# An antibody Fv against the response regulator DivK

We started from an antibody Fv modelled against a largely helical patch of DivK, a bacterial polar-differentiation response regulator.

Target sequence: MSKKVLVVEDDPRSLKLVRDLVEALGYQALEAMNGLDGVIMAEEQHPDLIFMDIQMPVMDGLEAIKRIRALPSNNSIPIIVLTAYSLPTEESEIRASGCNDLMTKPIDTRRLVALLHEYLGAA

Starting design: VH: QVQLVQSGAEVKKPGSSVKVSCKASGGSFSRRGIGWVRQAPGQGLEWMGVIYLRVDYIDYPQRFQGRVTITADESTATAYMELRSLRSDDTAVYYCARPSEENYRYGVFGYWGQGTLVTVSS VL: DIQMTQSPSSLSASVGDRVTITCRASDMIFNSLNWYQHKPGEAPKLLIYSDDKLQTGVPSRFSGSGSGTDFTLTINNLQPEDFATYYCQQRFSATPSFGGGTKVEIK

Co-folded model of the target and the binder:
Amino acid sequence: MSKKVLVVEDDPRSLKLVRDLVEALGYQALEAMNGLDGVIMAEEQHPDLIFMDIQMPVMDGLEAIKRIRALPSNNSIPIIVLTAYSLPTEESEIRASGCNDLMTKPIDTRRLVALLHEYLGAA
Amino acid sequence: QVQLVQSGAEVKKPGSSVKVSCKASGGSFSRRGIGWVRQAPGQGLEWMGVIYLRVDYIDYPQRFQGRVTITADESTATAYMELRSLRSDDTAVYYCARPSEENYRYGVFGYWGQGTLVTVSS
Amino acid sequence: DIQMTQSPSSLSASVGDRVTITCRASDMIFNSLNWYQHKPGEAPKLLIYSDDKLQTGVPSRFSGSGSGTDFTLTINNLQPEDFATYYCQQRFSATPSFGGGTKVEIK
């Protein structure tokens, strides 16, 4: 059974980058392009880890995290935020949302691989 | 097999309200959103809103200006759409719809009710 | 809101024909374009989702293509049961929206 990684990202280029890395490492990649689909898939598919962008159509990532944490099950899944924000006040808000970690954009592939190994171990 | 069965046709006067029901059978009711779409005579399809109980999400388009309320009762597997302050241009067939079992993403509707004709006339 | 413009509004075709219907979005959308078939007296039926994915149980003579703002539904080898109105629909924004429809009529 391979572990499932949900990637929630509305930019197709970023989504493809993260998905391809997840799959290359031997995990099953799941995709959502807005926060609402992310919450739905977290509930339906029981991913082992979520990468969550912040700014997305329909529902943003902070709202999605709140809703995932309020689910009756699957509410403790590791969530790693992907953010373009670097200001301390924005980082504090993101960390208060209930995420486990964050990574700034542009995505550093070495950091992404390290985070996958930290939270999931080898595939 | 998922089936959506709607309440019967209604004739209403302007200024009144209507509440259309949509009962789901088969599959999990609370795990899927129930959306509402209408079609006025000679017109295309128009989005009216959605309720997604399991993820605590409800949304309506601004064009109904607070006239619509969508609710759901999980114990009876029934969703409701209430439209208030009815006008003659609210005459339409009203459909409920939900995602299929294999494609449960927001706004992809694989199962539809049979439709409910609401006629608004004086 | 994202507006969807379909063309043509109607077309006439014969059984066995290949027909194409176009849909244009007012803004770019990604993996979010659906196609529905609607016959009088029946509920709409999902044909295509996520731009080009065929819904289970839909004949393979239906196909979707396109991306971004421009999308096409193609019906190969048109059958008598395919005479209907076809709608595109986007789900990219919080307010999903439908195109105006394309009525496919017998020639």

Binder residues carry H: or L: for the heavy or light chain, and target residues have no prefix. Numbering is sequential along each chain, not by an antibody scheme. All structures and outcomes here were computed, not measured.

The heavy chain covered hydrophobic Leu36, Val39 and Ile40, with arginines reaching the acidic edge at Glu43 and Glu44. The light chain lay against Pro12, Met33, Pro57 and Val58, and L:Arg91 paired with Asp37. Each variant was built on, and compared with, the best design so far, which we'll call the incumbent.

## The acidic edge and the heavy-chain loops

We began with H:R54E, classified as strongly affinity-reducing in the prediction. H:Arg54, in CDR-H2, had lain against Glu43 and formed a salt bridge with it. With glutamate there, no reliable pose emerged, plausibly because one negative charge now faced another.

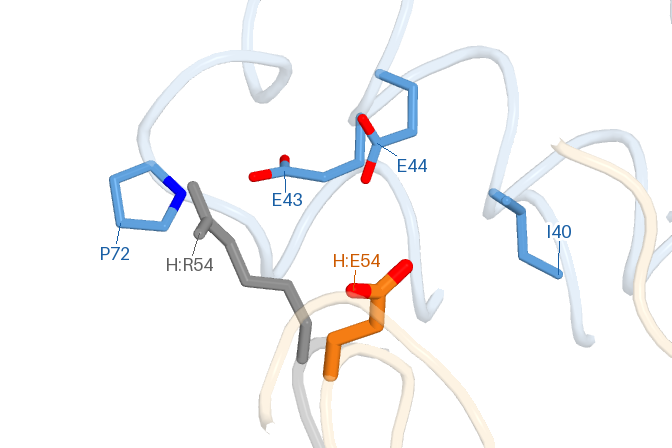
H:R54E beside Ile40, Glu43, Glu44 and Pro72, with the old side chain gray, the new one orange and target residues blue. Only one of the repeated predictions is pictured each time, with dashes for its possible hydrogen bonds; the text counts only contacts that most of the models share.

H:P99T was evaluated next, and the computed call was favorable. Neither residue at this CDR-H3 position held a steady target contact, and H:Tyr104 lost its packing against Gln45, so the contacts did not explain the gain. This variant became the incumbent.

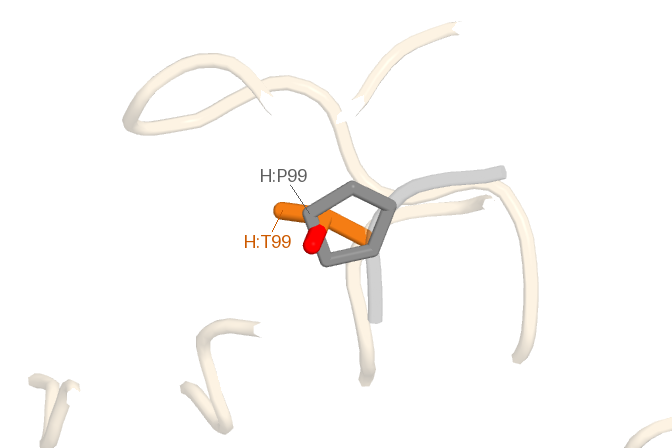
H:P99T, with no target residue near enough to be drawn.

Upon H:R54V together with H:Y106F, the complex was predicted to form more readily. Valine gave up the salt bridge but still leaned on Glu43, and H:Arg31 gained a hydrogen bond to that residue's backbone. In CDR-H3, phenylalanine kept the tyrosine's contacts with Leu36 and Val58 and its backbone hydrogen bond to Asp37, so the hydroxyl seemed dispensable. Neither replacement could take sole credit, and both were carried forward.

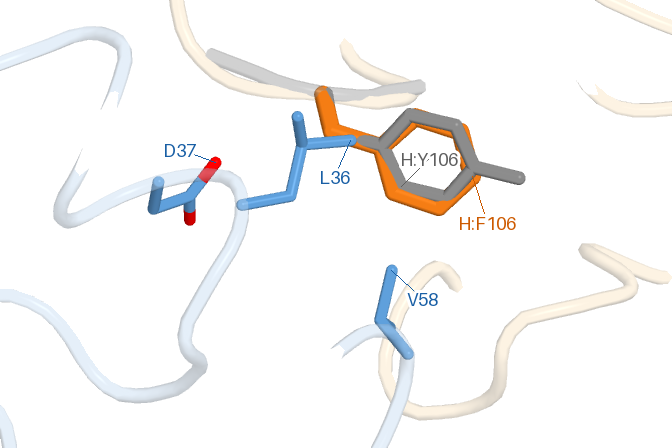
H:Y106F with Leu36, Asp37 and Val58.

The variant combining H:R31K and H:V54R paralleled the incumbent in predicted binding. Arginine at H:54 recovered its salt bridge to Glu43. In CDR-H1, however, H:Arg31 had engaged both glutamates and the Glu43 backbone, whereas lysine reached only Glu44. The changes may have offset each other, and the incumbent stayed.

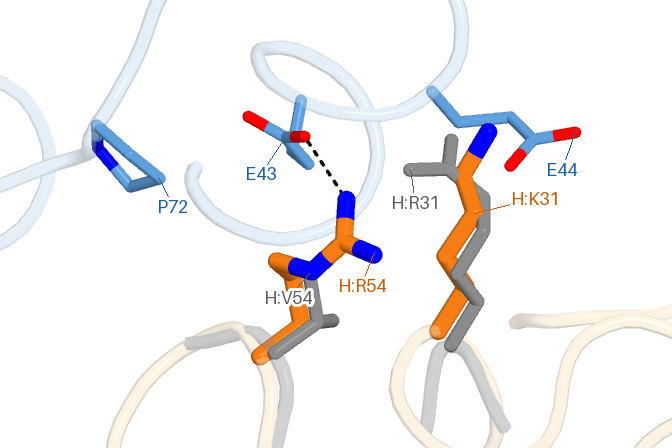
H:V54R and H:R31K near Glu43, Glu44 and Pro72.

## Around Leu36, Asp37 and Ile40

Basically, H:Y52N pushed predicted binding sharply downward. The tyrosine, in CDR-H2, had rested on Ile40, and with asparagine the complex could not be placed with confidence. A small polar amide was probably poor cover for this hydrophobic surface.

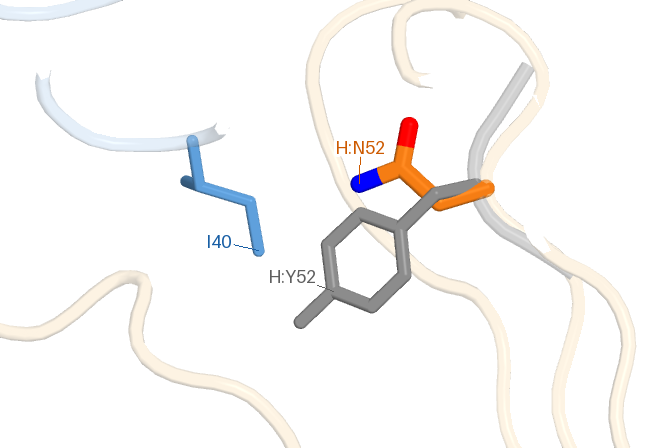
H:Y52N next to Ile40.

The H:F106R variant was classed as affinity-reducing in the model. Arginine touched Leu36, Asp37 and Ile40 and made a salt bridge with Asp37, but gave up the Val58 contact and the backbone hydrogen bond. Elsewhere, H:Tyr104 gained packing with Gln45 and L:Phe92 with Met33, while H:Tyr57 left Met59 and H:Arg31 lost its links to Glu44 and the Glu43 backbone. The new charge pair apparently did not repay these losses.

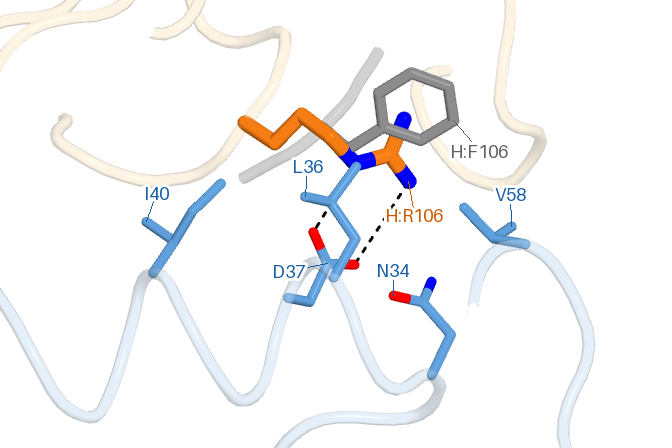
H:F106R among Asn34, Leu36, Asp37, Ile40 and Val58.

We then evaluated H:Y52F with L:R91Q, and the prediction was strongly unfavorable. Phenylalanine still sat on Ile40, but glutamine in CDR-L3 only grazed Asp37, where arginine had formed a salt bridge. H:Arg105 picked up a bridge to Asp37, evidently without rescuing the pair. Losing the light-chain charge was the likelier cause, though this variant alone could not establish that.

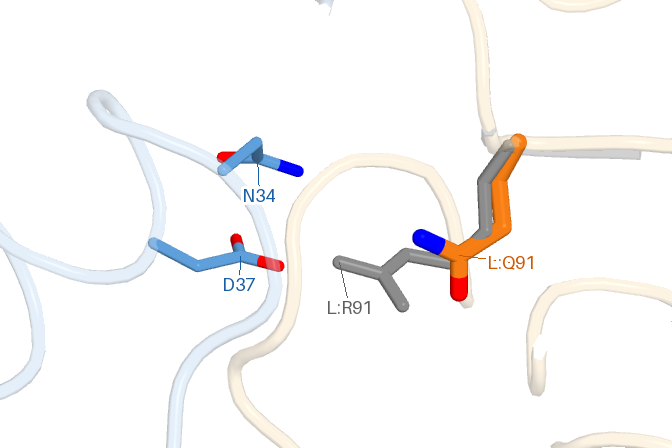
L:R91Q with Asn34 and Asp37.

Upon H:Y52I, the modelled complex formed about as readily as before. Isoleucine contacted Leu36 in place of Ile40. Set beside the asparagine result, this suggested that the position needed hydrophobic bulk, though not necessarily a ring. The incumbent kept its tyrosine.

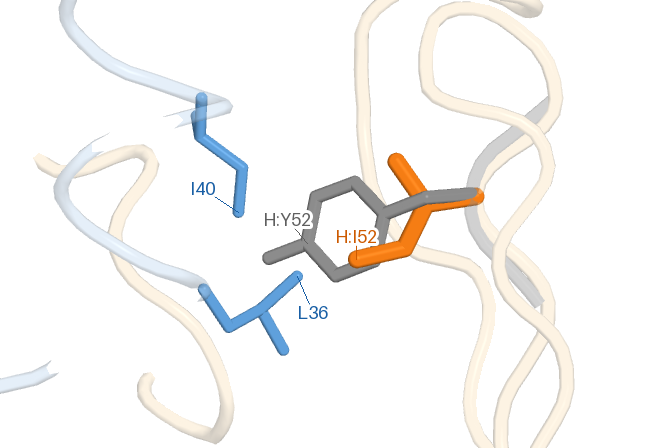
H:Y52I with Leu36 and Ile40.

## The glutamates and the aromatic contacts

The H:R31Q variant underperformed the incumbent in predicted binding. Arginine's salt bridges to Glu43 and Glu44 and its hydrogen bond to the Glu43 backbone dwindled to a faint brush with Glu43. Since lysine had been tolerated, albeit alongside H:V54R, positive charge was probably what mattered here.

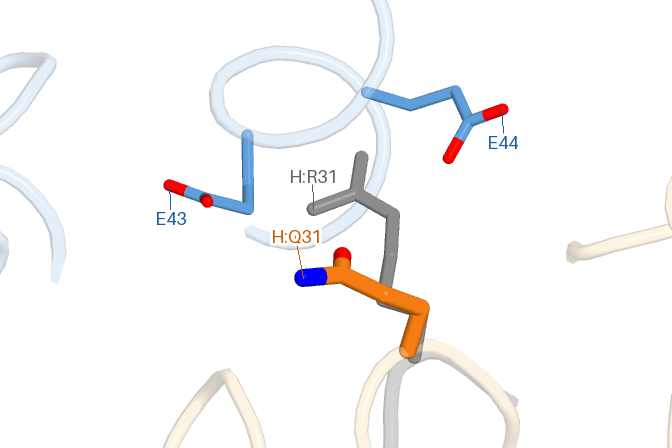
H:R31Q facing Glu43 and Glu44.

Together, H:Y57N and L:F92P drove computed binding far downward. H:Tyr57 in CDR-H2 had covered Leu36 and Met59, and L:Phe92 in CDR-L3 had met Pro57. With both rings gone, no dependable pose was found. Lost hydrophobic cover or a loop constrained by proline could have been responsible, and the two replacements could not be separated.

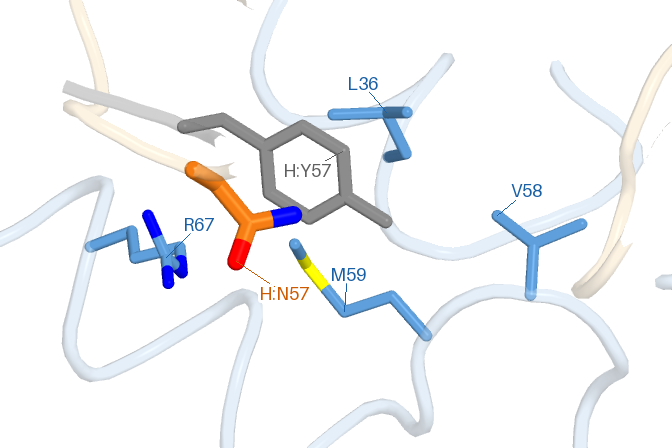
H:Y57N laid onto the earlier design's pose, with Leu36, Val58, Met59 and Arg67.

For H:Y104L, the predicted classification was strongly affinity-reducing. This CDR-H3 tyrosine had stretched across Ile40, Met41 and Glu44 and hydrogen-bonded to Gln45. Leucine kept only Glu44, so the loss may have come from uncovering the hydrophobic part of that helix.

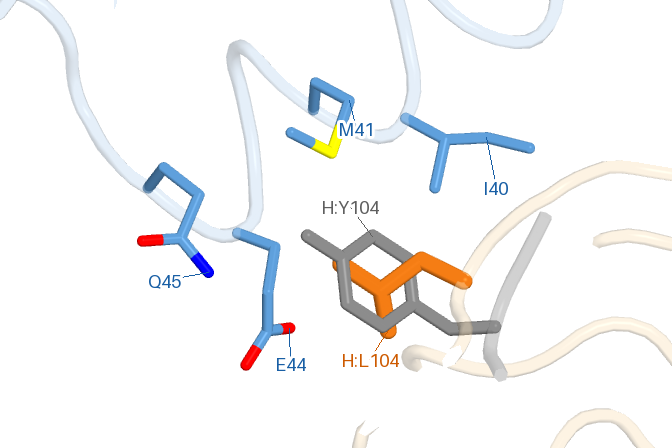
H:Y104L with Ile40, Met41, Glu44 and Gln45.

When L:F92W was evaluated, the computed call was favorable. Phenylalanine had touched only Pro57, while tryptophan also reached Asp10 and Met33. The broader indole ring presumably covered surface that the smaller ring left open. This variant became the incumbent.

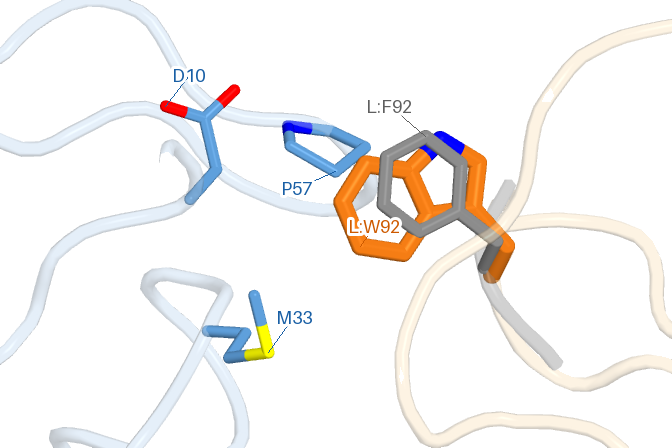
L:F92W with Asp10, Met33 and Pro57.

Upon H:Y52I plus H:Y104P, the complex was expected to form about as readily as the incumbent's. Isoleucine again shifted to Leu36. Proline lost Met41 and the Gln45 hydrogen bond but held Glu44 and, unlike leucine, Ile40. Meanwhile H:Arg105 took up Met41, H:Val54 reached Pro72, and H:Val55 left Ile40. Keeping Ile40 and Met41 covered may therefore have mattered more than the ring itself, at least in this pairing. Neither replacement was retained.

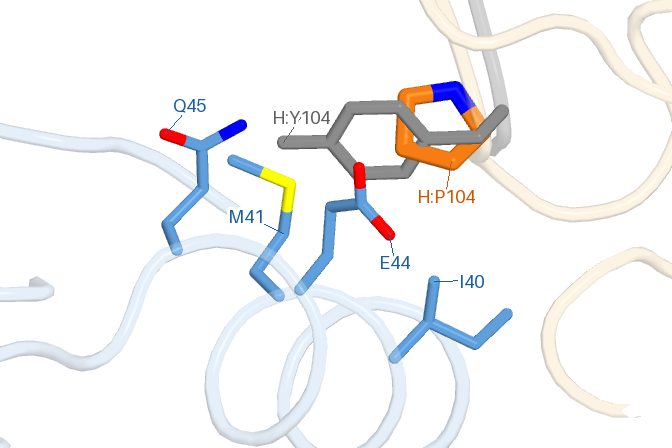
H:Y104P with Ile40, Met41, Glu44 and Gln45.

H:Y52F on its own matched the incumbent in predicted binding and was not adopted. The ring stayed on Ile40 without its hydroxyl, although H:Arg31 lost its hydrogen bond to the Glu43 backbone. This pointed to L:R91Q as the source of the earlier pair's large drop, with the caveat that the incumbent had since acquired L:Trp92.

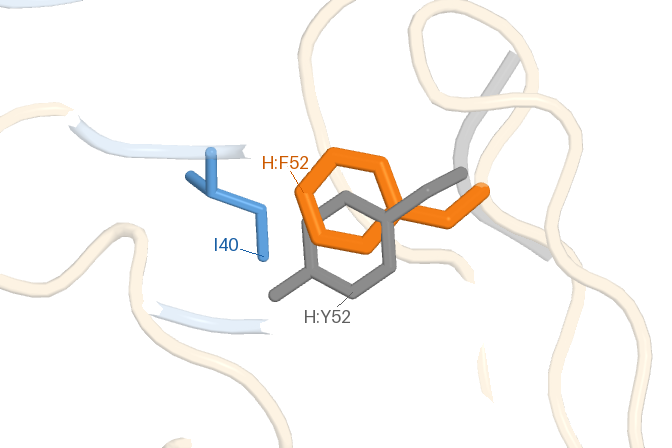
H:Y52F next to Ile40.

## The light chain around Met33

L:F30Y moved predicted binding essentially nowhere. Both rings, in CDR-L1, lay against Pro12 and Met33, and the added hydroxyl found no new partner. The phenylalanine stayed.

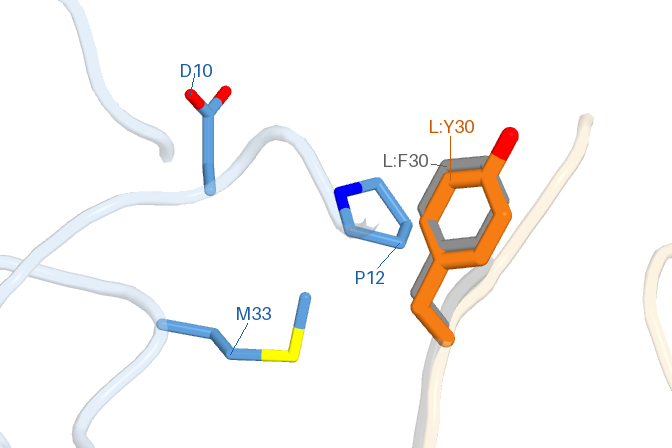
L:F30Y with Asp10, Pro12 and Met33.

L:S32Q was classified as affinity-neutral in the model. The CDR-L1 serine had no steady target contact, and the longer glutamine just skimmed Met33, while L:Asn31 and L:Trp92 both lost their hold on it. The extra reach seemed to reshuffle contacts without benefit, and the incumbent stood.

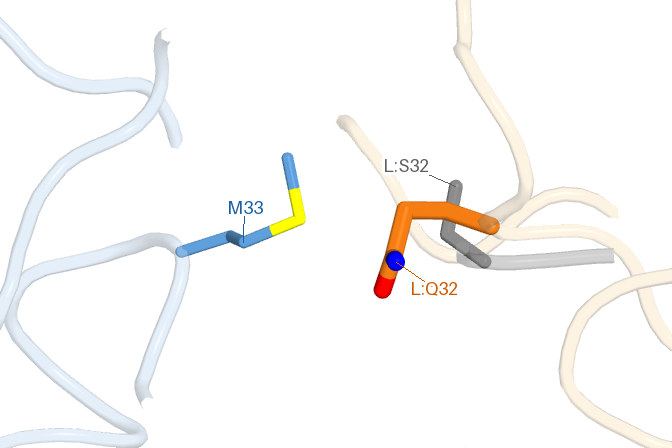
L:S32Q near Met33.

L:K53N was evaluated, and the predicted call was unfavorable. Neither side chain at this CDR-L2 position steadily contacted the target, yet L:Phe30 and L:Asn31 both came away from Met33. The effect was probably indirect, by a route the contacts did not reveal. The lysine was kept.

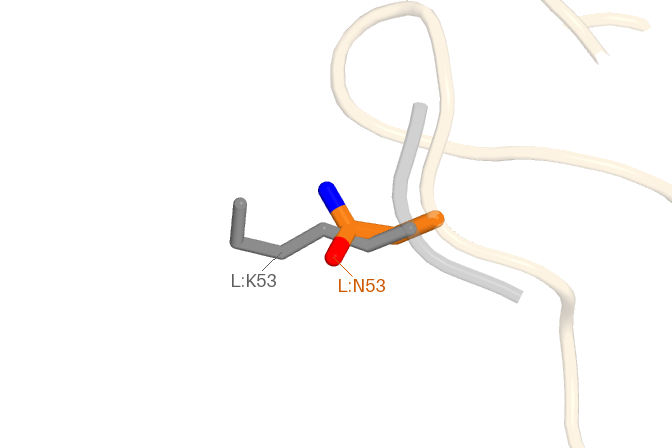
L:K53N, with no target residue close enough to be drawn.

## The interface as a whole

The best design carried H:R54V, H:P99T, H:Y106F and L:F92W. Its predicted binding was far better than the starting design's, and its interface was modelled with confidence.

Final design: VH: QVQLVQSGAEVKKPGSSVKVSCKASGGSFSRRGIGWVRQAPGQGLEWMGVIYLVVDYIDYPQRFQGRVTITADESTATAYMELRSLRSDDTAVYYCARTSEENYRFGVFGYWGQGTLVTVSS VL: DIQMTQSPSSLSASVGDRVTITCRASDMIFNSLNWYQHKPGEAPKLLIYSDDKLQTGVPSRFSGSGSGTDFTLTINNLQPEDFATYYCQQRWSATPSFGGGTKVEIK

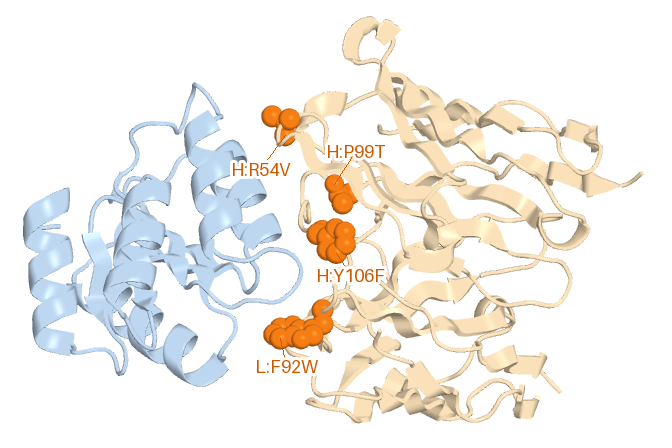
The whole final complex, with the target pale blue, the binder pale orange and side chains that differ from the start as orange spheres.

So what did this target want? The predictions favored a hydrophobic center. That meant tyrosine, phenylalanine or isoleucine at H:52, phenylalanine at H:106 over Leu36 and Val58, and tyrosine at H:104 across Ile40 and Met41, although proline there was tolerated alongside H:Y52I. H:Tyr57 covered Leu36 and Met59 but was never tested alone. Toward Met33, they favored tryptophan at L:92 and accepted either phenylalanine or tyrosine at L:30.

Against the acidic residues, the predictions favored positive charge at H:31 for Glu43 and Glu44 and, by inference, arginine at L:91 for Asp37. H:54 could carry valine or arginine. Away from direct contact, threonine was preferred to proline at H:99, and lysine to asparagine at L:53.

The choices to avoid, on these predictions, were an acid at H:54, a small polar residue at H:52, leucine at H:104, glutamine in place of the arginines at H:31 and probably L:91, and the joint loss of the rings at H:57 and L:92. Trading the H:106 ring for arginine was also disfavored, even though it offered another salt bridge.